# Designing a Minibinder Against the Flagellar FliJ Protein

The target is the flagellar FliJ protein, from bacteria: MAISSSRFDTLTQLSERRRDGAARQLTSQRQRQETAAQQLVTLEQYRLDYCQQMQARLTRGLDPASWHNYQAFIASLDKAIAQCRARVTREQTQTHHQHQRLVKEQQTHAAWQGLADRASLSAALQARTAEQRQSDEQATQAWLRRANG

The starting design is a 66-residue minibinder: SELEELRRRIESGGLSPEEINEIYEELNPLMEELNEELGSDGGENFDEIMRVMKEIPELYLMLMDQ

The two are predicted to dock like this:
Amino acid sequence: MAISSSRFDTLTQLSERRRDGAARQLTSQRQRQETAAQQLVTLEQYRLDYCQQMQARLTRGLDPASWHNYQAFIASLDKAIAQCRARVTREQTQTHHQHQRLVKEQQTHAAWQGLADRASLSAALQARTAEQRQSDEQATQAWLRRANG
Amino acid sequence: SELEELRRRIESGGLSPEEINEIYEELNPLMEELNEELGSDGGENFDEIMRVMKEIPELYLMLMDQ
């Protein structure tokens, strides 16, 4: 019993540290996801702003060299946007996985805490029972001394 | 910086077709390199690169208006 209680306390402390570590990793991962999402928004807005600046020239028509340069710029920017979108998707997947890991670590910690709590309660109840028996025995002996004496 | 020099050359006006072509040949590779860095960079230099990238559309528009 004493060895089992000490083991439960140790496992509770270990699982608490793992839970806290998982929580910190999730917070860091959510920041990475937010950063990637903001970068994508910035690139998409930049693309929109550029197309708006070009609109009057596009309506009038561009000479072949200007059209070629415009198309090359948009293609290059769209490649960067596609790479950024892929990064956003990867960060979202990682956030989901880290959240699931935290839930698992929380469950593990709760399980060890519950076992530690039950062991502590059992030991306390046994100690109270032993104290009550000792007190009852001492009172009986004192009572008997007065009656004989 | 390179963009400041390119801007001054364009703002000076009176550019020949050969000079305009030279500026495109300087600007296009720089733009492509910056776009590749924006797509591949996980965030450390993104804001600085975007600051530089915001100047590039103006230069292209000024060249088209020559």
């Amino acid at each position: 019993m004493a060895i089992s209680s000490s083991r439960f306390d140790t496992l509770t402390q270990l699982s608490e540290r793992r839970r806290d570590g998982a929580a910190r990793q999730l917070t860091s991962q959510r920041q990475r996801q937010e950063t990637a999402a903001q970068q994508l928004v910035t690139l998409e807005q930049y693309r929109l702003d550029y197309c708006q600046q070009m609109q009057a020239r596009l309506t009038r028509g561009l000479d072949p060299a200007s059209w070629h340069n415009y198309q090359a710029f948009i293609a290059s920017l769209d490649k960067a946007i596609a790479q950024c979108r892929a990064r956003v998707t990867r960060e979202q997947t990682q956030t989901h996985h880290q959240h699931q890991r935290l839930v698992k670590e929380q469950q593990t910690h709760a399980a060890w805490q519950g076992l530690a709590d039950r062991a502590s309660l059992s030991a306390a109840l046994q100690a109270r029972t032993a104290e009550q028996r000792q007190s009852d025995e001492q009172a009986t002996q004192a009572w008997l001394r007065r009656a004989n004496g | 910086s390179e963009l400041e020099e390119l801007r001054r050359r364009i703002e000076s006006g009176g550019l020949s077709p050969e000079e305009i072509n030279e500026i495109y040949e300087e600007l296009n590779p720089l733009m492509e390199e910056l776009n590749e860095e924006l797509g591949s960079d996980g965030g450390e230099n993104f804001d600085e690169i975007m600051r530089v990238m915001k100047e590039i559309p103006e230069l292209y528009l000024m060249l088209m208006d020559q």

The structures and the binding outcomes described here are all computed from models of target and binder in complex, and none has been measured.

## 1. L61V and M64S

Both edits fall on the binder's helix 3, near its C-terminal end. In the starting design, which is the first reference, L61 packs on the target's Q53, M54 and R57. M64 packs on the target's M54, R57 and S66. The mutant shortens the first side chain to valine and replaces the second with small, polar serine.

Predicted binding is reduced. V61 now packs only on the target's R57, and S64 trades its packing for a hydrogen bond to that same arginine. Elsewhere, the binder's P57 gains packing on F73 and its Y60 on N69. A likely reason for the decline is the loss of nonpolar surface against M54, though the two edits cannot be separated. The reference stays as it was.

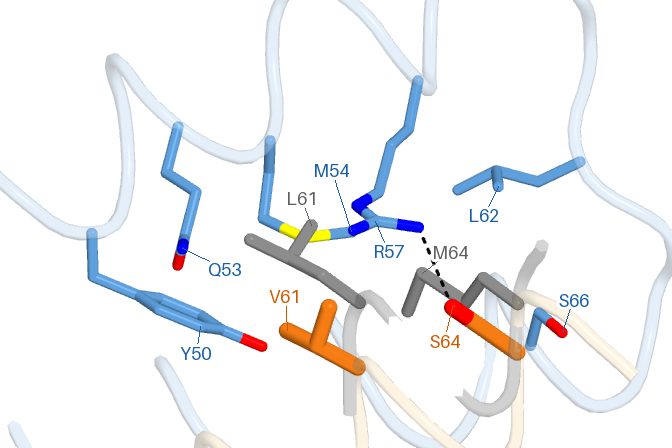
Close-up of L61V and M64S near target residues Q53, M54, R57 and S66, with the old side chains in gray, the new ones in orange and the target's residues in blue. In every panel, a dashed line is a polar contact in that particular model; some don't hold up in repeat predictions, and the text doesn't count them.

## 2. M50Y

M50 sits on helix 3 of the binder and packs on the target's T42 and Y46. The edit swaps a flexible, nonpolar side chain for a larger aromatic one that carries a hydroxyl.

The edit is expected to hurt. The model of this mutant is too uncertain for the contacts of Y50 to be read, so the cause stays open; tyrosine's greater bulk may simply suit this spot less well. M50 is kept.

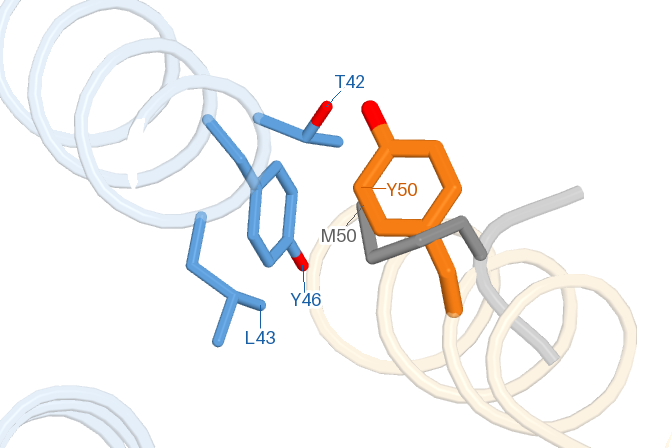
Close-up of M50Y near target residues T42, L43 and Y46.

## 3. G39K

G39 lies at the end of the binder's helix 2, where it makes only light contact with the target's A80, Q83 and C84. The edit puts a long, positively charged side chain where there was none.

The predicted effect is strongly negative. No reliable placement emerges for K39, so there are no new contacts to interpret. One plausible reading is that a site this close to the target has little room for a side chain as long as lysine's. The reference keeps its glycine.

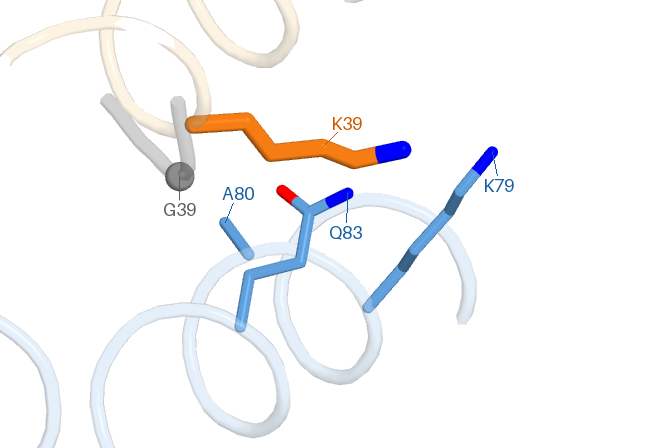
Close-up of G39K, laid onto the earlier design's pose, near target residues K79, A80 and Q83.

## 4. E36H and D41K

E36, on the binder's helix 2, lightly touches the target's Q83. D41, in the loop that follows, lightly touches the target's Q39 and R87. The mutant replaces the first acid with histidine and the second with lysine, which reverses the charge at position 41.

Predicted binding is reduced. Neither new side chain is placed with confidence. Lysine at 41 would bring a positive charge near the target's R87, and repulsion there may contribute, but the trial does not show which edit matters. Both acids stay in the reference.

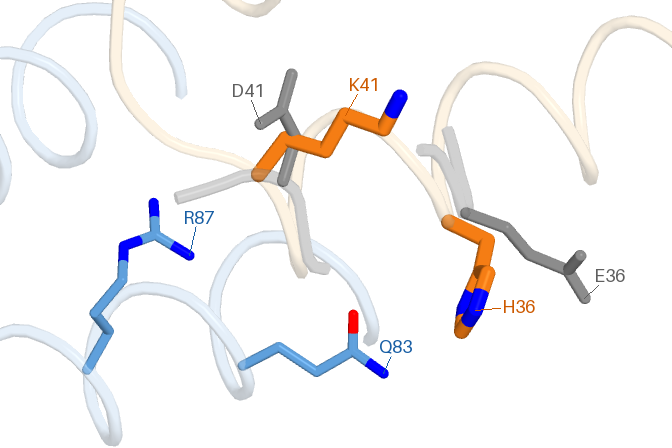
Close-up of E36H and D41K near target residues Q83 and R87.

## 5. I56D

I56 is on the binder's helix 3 and packs on the target's F73, a contact between two nonpolar side chains. The edit installs a shorter, negatively charged aspartate.

This edit is expected to hurt badly. The modeled interface is no longer certain enough to assign contacts to D56. The probable reason is polarity: a charged group gains little beside an aromatic ring and pays to give up water. I56 remains.

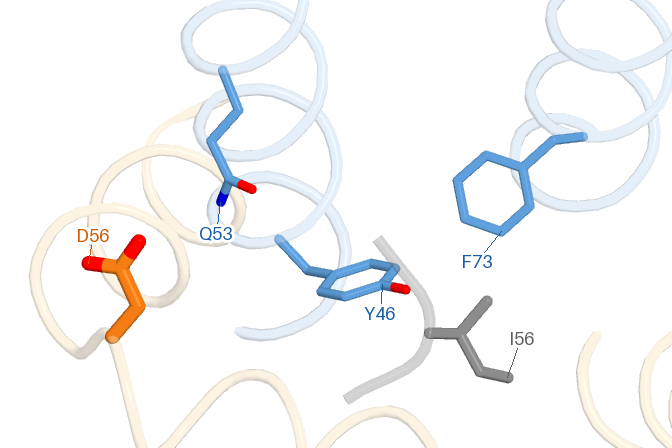
Close-up of I56D, laid onto the earlier design's pose, near target residues Y46, Q53 and F73.

## 6. Y24E and E32S

Both positions are on the binder's helix 2. Y24 packs on the target's N69, while E32 has a slight contact with the target's S76. The mutant exchanges the aromatic ring for an acid at 24 and the acid for a small hydroxyl at 32.

The predicted effect is negative. E24 only grazes the target's A65, S66 and N69, and S32 touches S76 as lightly as the glutamate did. The binder's Y60 gains packing on N69, and its M64 on L62. Loss of the tyrosine's packing may explain the result, but the edits were made together. Neither is carried forward.

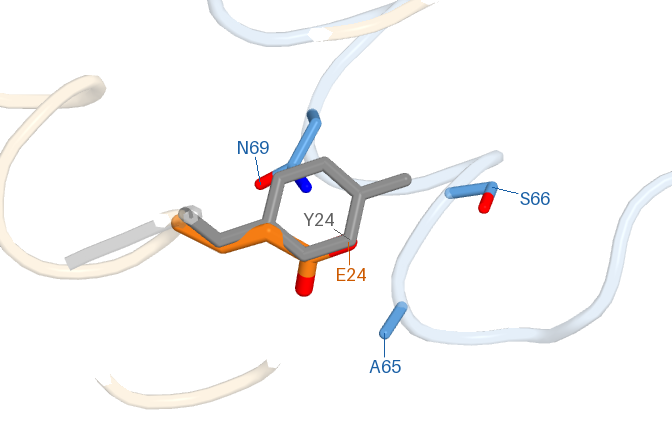
Close-up of Y24E near target residues A65, S66 and N69.

## 7. G39S and M50Q

This mutant returns to two positions seen before. In the reference, the binder's G39 lightly touches the target's A80, Q83 and C84, and its M50 packs on T42 and Y46. Serine adds a small polar side chain at 39, and glutamine puts a polar amide at 50.

Predicted binding is greatly reduced. Neither S39 nor Q50 has a trustworthy position in the model. Polarity at 50, where methionine made nonpolar contacts, is a reasonable suspect, yet the share due to each edit is unknown. The reference does not change.

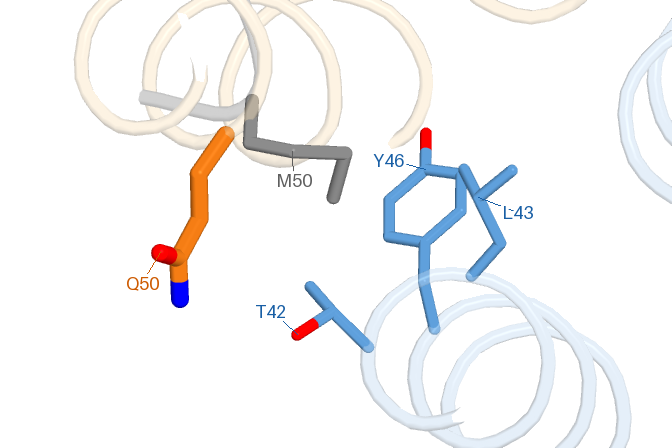
Close-up of M50Q, laid onto the earlier design's pose, near target residues T42, L43 and Y46.

## 8. D41E

D41, in the binder's loop, has light contact with the target's Q39 and R87. The edit keeps the negative charge and lengthens the side chain.

Predicted binding is essentially unchanged. E41 now lightly touches the target's R90. Keeping the charge near a region with more than one arginine probably accounts for the neutral result. The reference retains D41.

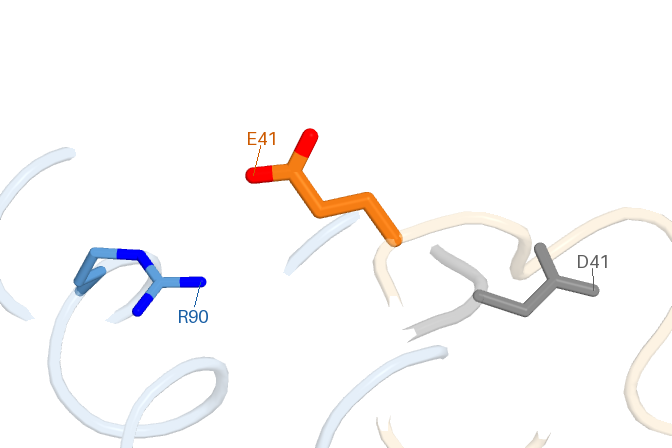
Close-up of D41E near target residue R90.

## 9. L61M

L61, on the binder's helix 3, packs on the target's Q53, M54 and R57. The edit replaces a branched nonpolar side chain with a longer, unbranched one.

Predicted binding is improved. M61 packs on the same three target residues, so the list of contacts does not explain the gain; methionine's length and flexibility may let it fit them better. L61M enters the reference.

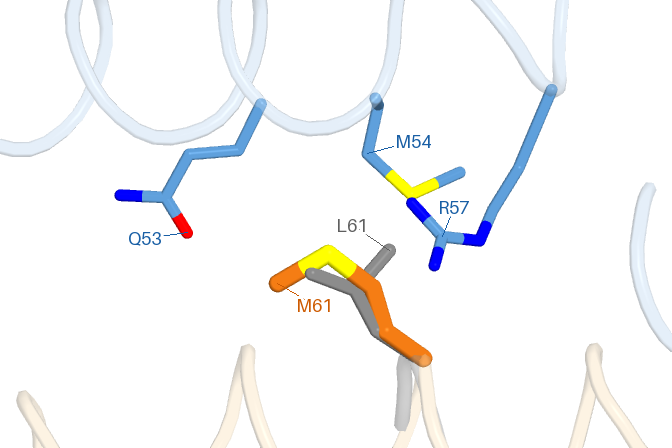
Close-up of L61M near target residues Q53, M54 and R57.

## 10. Y24K and Y60L

In the updated reference, the binder's Y24 packs on the target's N69 and hydrogen-bonds to S66. Y60, on helix 3, lightly touches the target's Y50, N69 and F73. The mutant places a positive charge at 24 and a smaller, fully nonpolar side chain at 60.

The pair is expected to help. K24 forms a salt bridge with the target's D63, packs on A65 and hydrogen-bonds to S66, while its backbone hydrogen-bonds to N69. L60 packs on N69 and F73. The whole pose shifts: the binder's M31, L34 and L38 gain packing, while N28 and G43 lose hydrogen bonds and N35 loses packing on S76. Opposite charges at K24 and D63 offer a plausible reason, but the benefit belongs to the pair. Both edits are carried forward.

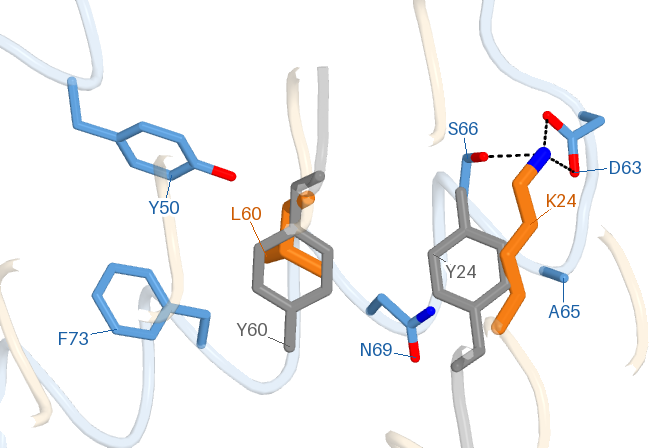
Close-up of Y24K and Y60L near target residues Y50, D63, A65, S66, N69 and F73.

## 11. K24A

K24, now part of the reference, has the salt bridge to the target's D63, packing on A65, and hydrogen bonds to S66 and, from its backbone, N69. The edit cuts the side chain back to a single methyl group.

The predicted effect is strongly negative. A24 merely brushes the target's N69, and the pose shifts again, with the binder's M31, L34 and L38 losing packing while N28 and N35 gain contacts. Because this edit stands alone, it suggests that the lysine side chain matters in this background, probably through its charge and reach. K24 stays.

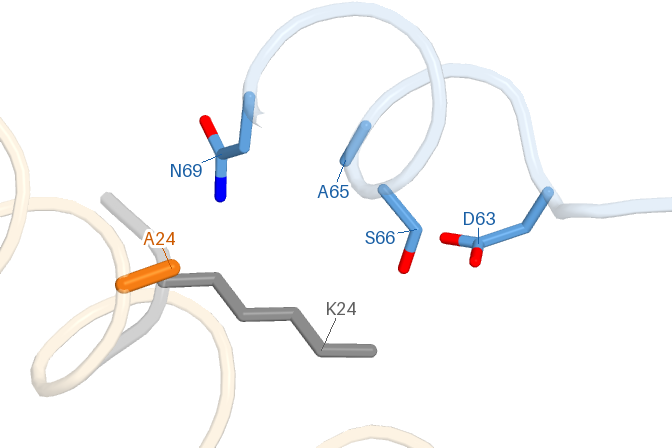
Close-up of K24A near target residues D63, A65, S66 and N69.

## 12. P57G and E58D

P57, on the binder's helix 3, packs on the target's Y50 and F73. Its neighbor E58 has no steady contact with the target. The mutant removes the proline's ring and shortens the acid by one carbon.

Predicted binding is improved. G57 makes a backbone hydrogen bond to the target's Y50, and D58 still has no steady contact. Elsewhere, the binder's M31 gains packing on S76 and E32 forms a salt bridge with K79. K24 gives up its salt bridge with D63 but packs on N69. Glycine, lacking a side chain, may allow the backbone closer to the target, though the edits are not separated. Both join the reference.

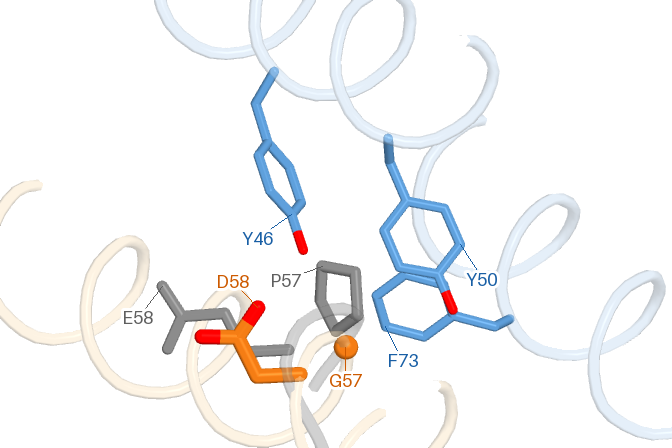
Close-up of P57G and E58D near target residues Y46, Y50 and F73.

## 13. M31A

M31, on the binder's helix 2, packs on the target's F73 and S76. The edit leaves only a methyl group.

Predicted binding is reduced. A31 still packs on F73, and its backbone hydrogen-bonds to S76. The binder's N35 loses hydrogen bonds to Q83, and L38 loses packing on C84. The smaller nonpolar surface may play a part, alongside these changes nearby. M31 is retained.

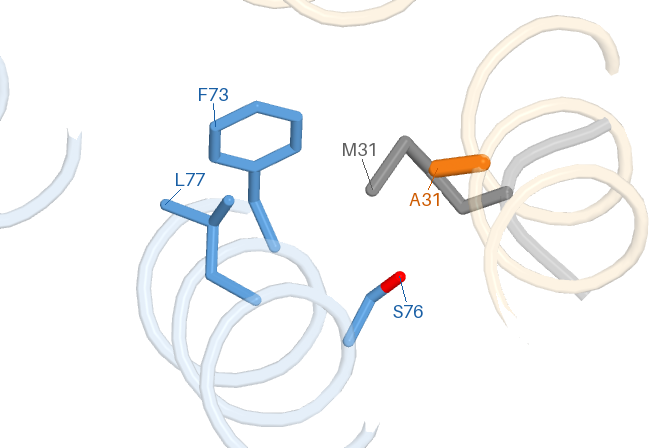
Close-up of M31A near target residues F73, S76 and L77.

## 14. M31A and F46V

Here M31A is combined with an edit on the binder's helix 3. M31 packs on the target's F73 and S76, and F46 packs on Q39 and T42. Valine at 46 is smaller and not aromatic.

Predicted binding is about level with the reference. A31 has only light contact with F73 and S76, and V46 packs on Q39 alone. The binder's N28 gains packing on A72 and a hydrogen bond to the backbone of F73, which may offset contacts lost at L38, G43 and M50. Contact size at 31 therefore cannot be the whole story. Neither edit is adopted.

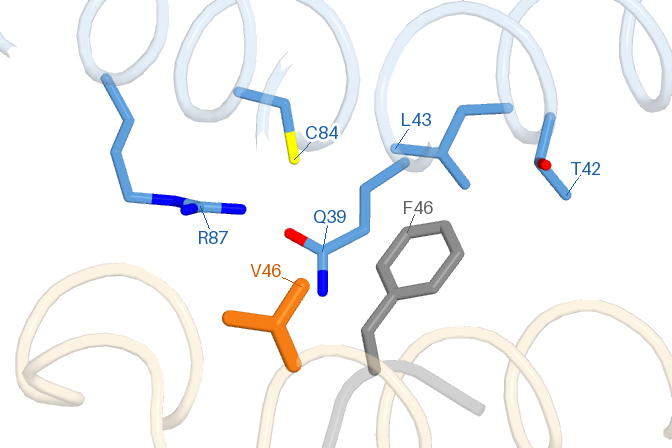
Close-up of F46V near target residues Q39, T42, L43, C84 and R87.

## 15. N35Y and M61A

N35, on the binder's helix 2, is rich in contacts: its side chain hydrogen-bonds to the backbone of the target's S76 and A80, it packs on K79 and A80, and both its side chain and backbone hydrogen-bond to Q83. M61, on helix 3, packs on the target's Y50, Q53, M54 and R57. The mutant puts a large aromatic side chain at 35 and a small methyl at 61.

The combination is expected to hurt badly. Y35 packs on K79, A80 and Q83 without the hydrogen bonds, and A61 only skims its former partners. The binder's M53 gains packing on L43, Y46 and F73. Lost hydrogen bonding at 35 and lost nonpolar surface at 61 are both credible causes, in unknown proportion. The reference keeps N35 and M61.

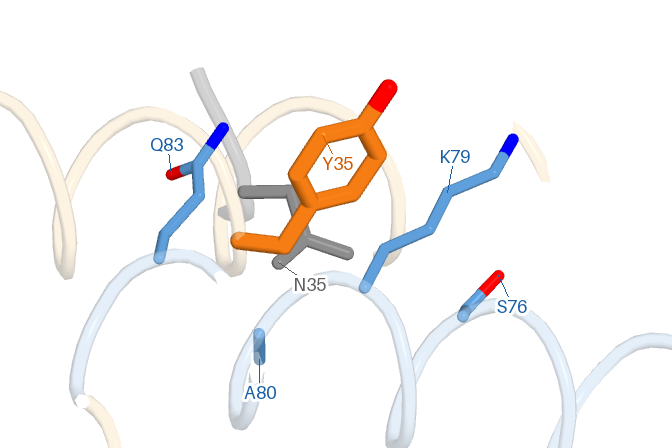
Close-up of N35Y near target residues S76, K79, A80 and Q83.

## 16. G42D and M50V

G42, in the binder's loop, lightly touches the target's R87. M50, on helix 3, packs on L43 and Y46. The mutant adds an acid at 42 and a shorter, branched nonpolar side chain at 50.

Predicted binding is unchanged. D42 has no steady contact, while V50 packs on the target's Q39, L43 and Y46. K24 regains its salt bridge with D63 as E32 loses its own with K79. Valine probably serves because it remains nonpolar. The reference stands.

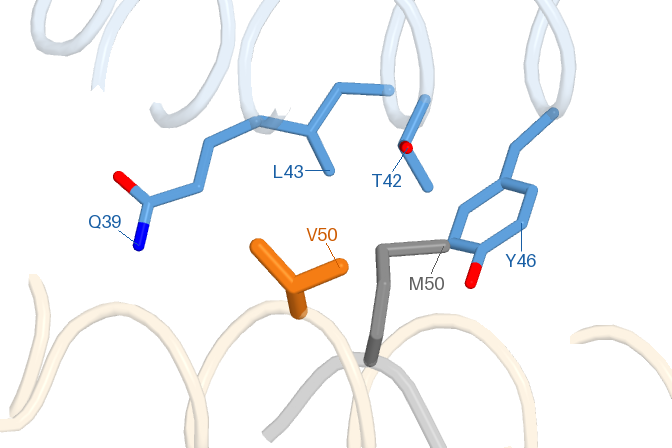
Close-up of M50V near target residues Q39, T42, L43 and Y46.

## 17. M53F and M64I

Both edits are on the binder's helix 3. M53 lightly touches the target's Y46, F73, L77 and A80, and M64 packs on M54, S66 and Y70. Phenylalanine brings an aromatic ring to 53, and isoleucine a branched side chain to 64.

The model predicts no real difference. F53 packs on S76, L77 and A80, while I64 packs on M54, R57 and S66. The binder's E32 loses its salt bridge with K79. Both replacements stay nonpolar, which likely explains why little changes. Neither is carried forward.

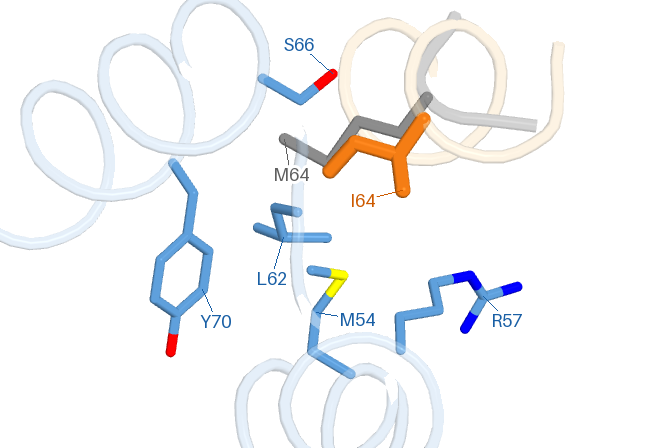
Close-up of M64I near target residues M54, R57, L62, S66 and Y70.

## 18. D47S and M53F

D47, on the binder's helix 3, has no steady contact with the target, and M53 has its light contacts with Y46, F73, L77 and A80. The mutant pairs a small, uncharged serine at 47 with phenylalanine at 53.

Predicted binding again matches the reference. S47 remains without steady contact, and F53 packs on the target's S76, L77 and A80. That extra packing brings no predicted gain, and the contacts do not say why. The reference is unchanged.

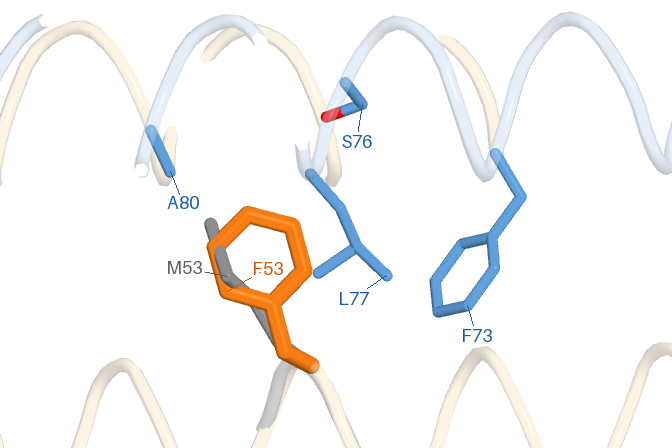
Close-up of M53F near target residues F73, S76, L77 and A80.

## The Overall Best Design

The best design is the mutant from trial 12, which carries L61M, Y24K, Y60L, P57G and E58D. Its predicted binding is far better than that of the starting design.

The final sequence: SELEELRRRIESGGLSPEEINEIKEELNPLMEELNEELGSDGGENFDEIMRVMKEIGDLLMMLMDQ

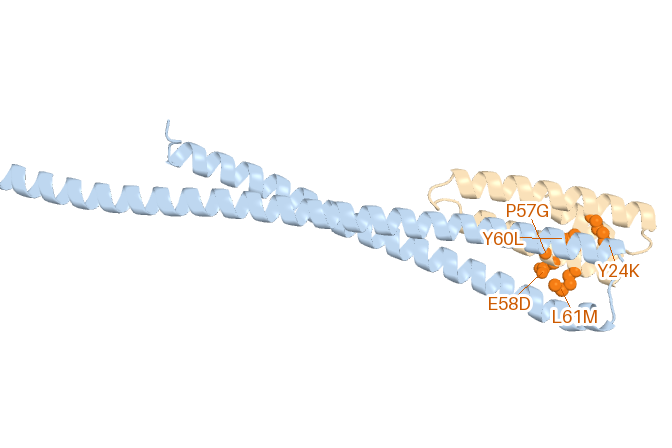
The whole final complex, with the target in pale blue, the binder in pale orange and the side chains that differ from the start as orange spheres.

## What This Target Wants from a Binder

The predictions favor a nonpolar face on the binder's helix 3. Position 61 favors methionine over leucine; valine and alanine appear there only in poorer pairs. Position 50 favors a modest nonpolar side chain: methionine and, in one pair, valine hold up, while tyrosine does not, and glutamine appears only in a much poorer pair. Position 56 needs to avoid aspartate beside the target's F73. Positions 53 and 64 seem to accept other nonpolar side chains, but serine at 64 belongs to a losing pair.

On helix 2, lysine at 24 is strongly preferred to alanine in the improved background. Its salt bridge with the target's D63 is absent from the best model, so that bridge alone cannot explain its value. Asparagine at 35 offers hydrogen bonds that tyrosine does not replace, though tyrosine was tried only alongside M61A. Methionine at 31 is favored over alanine when tested alone, but less clearly when F46V is also present.

Where the chain turns toward helix 3, glycine at 39 is the safer choice, and lysine there is to be avoided. An acid at 41 suits the nearby arginines. Glycine at 57 with aspartate at 58 is favored as a pair, and leucine at 60 is supported only together with K24.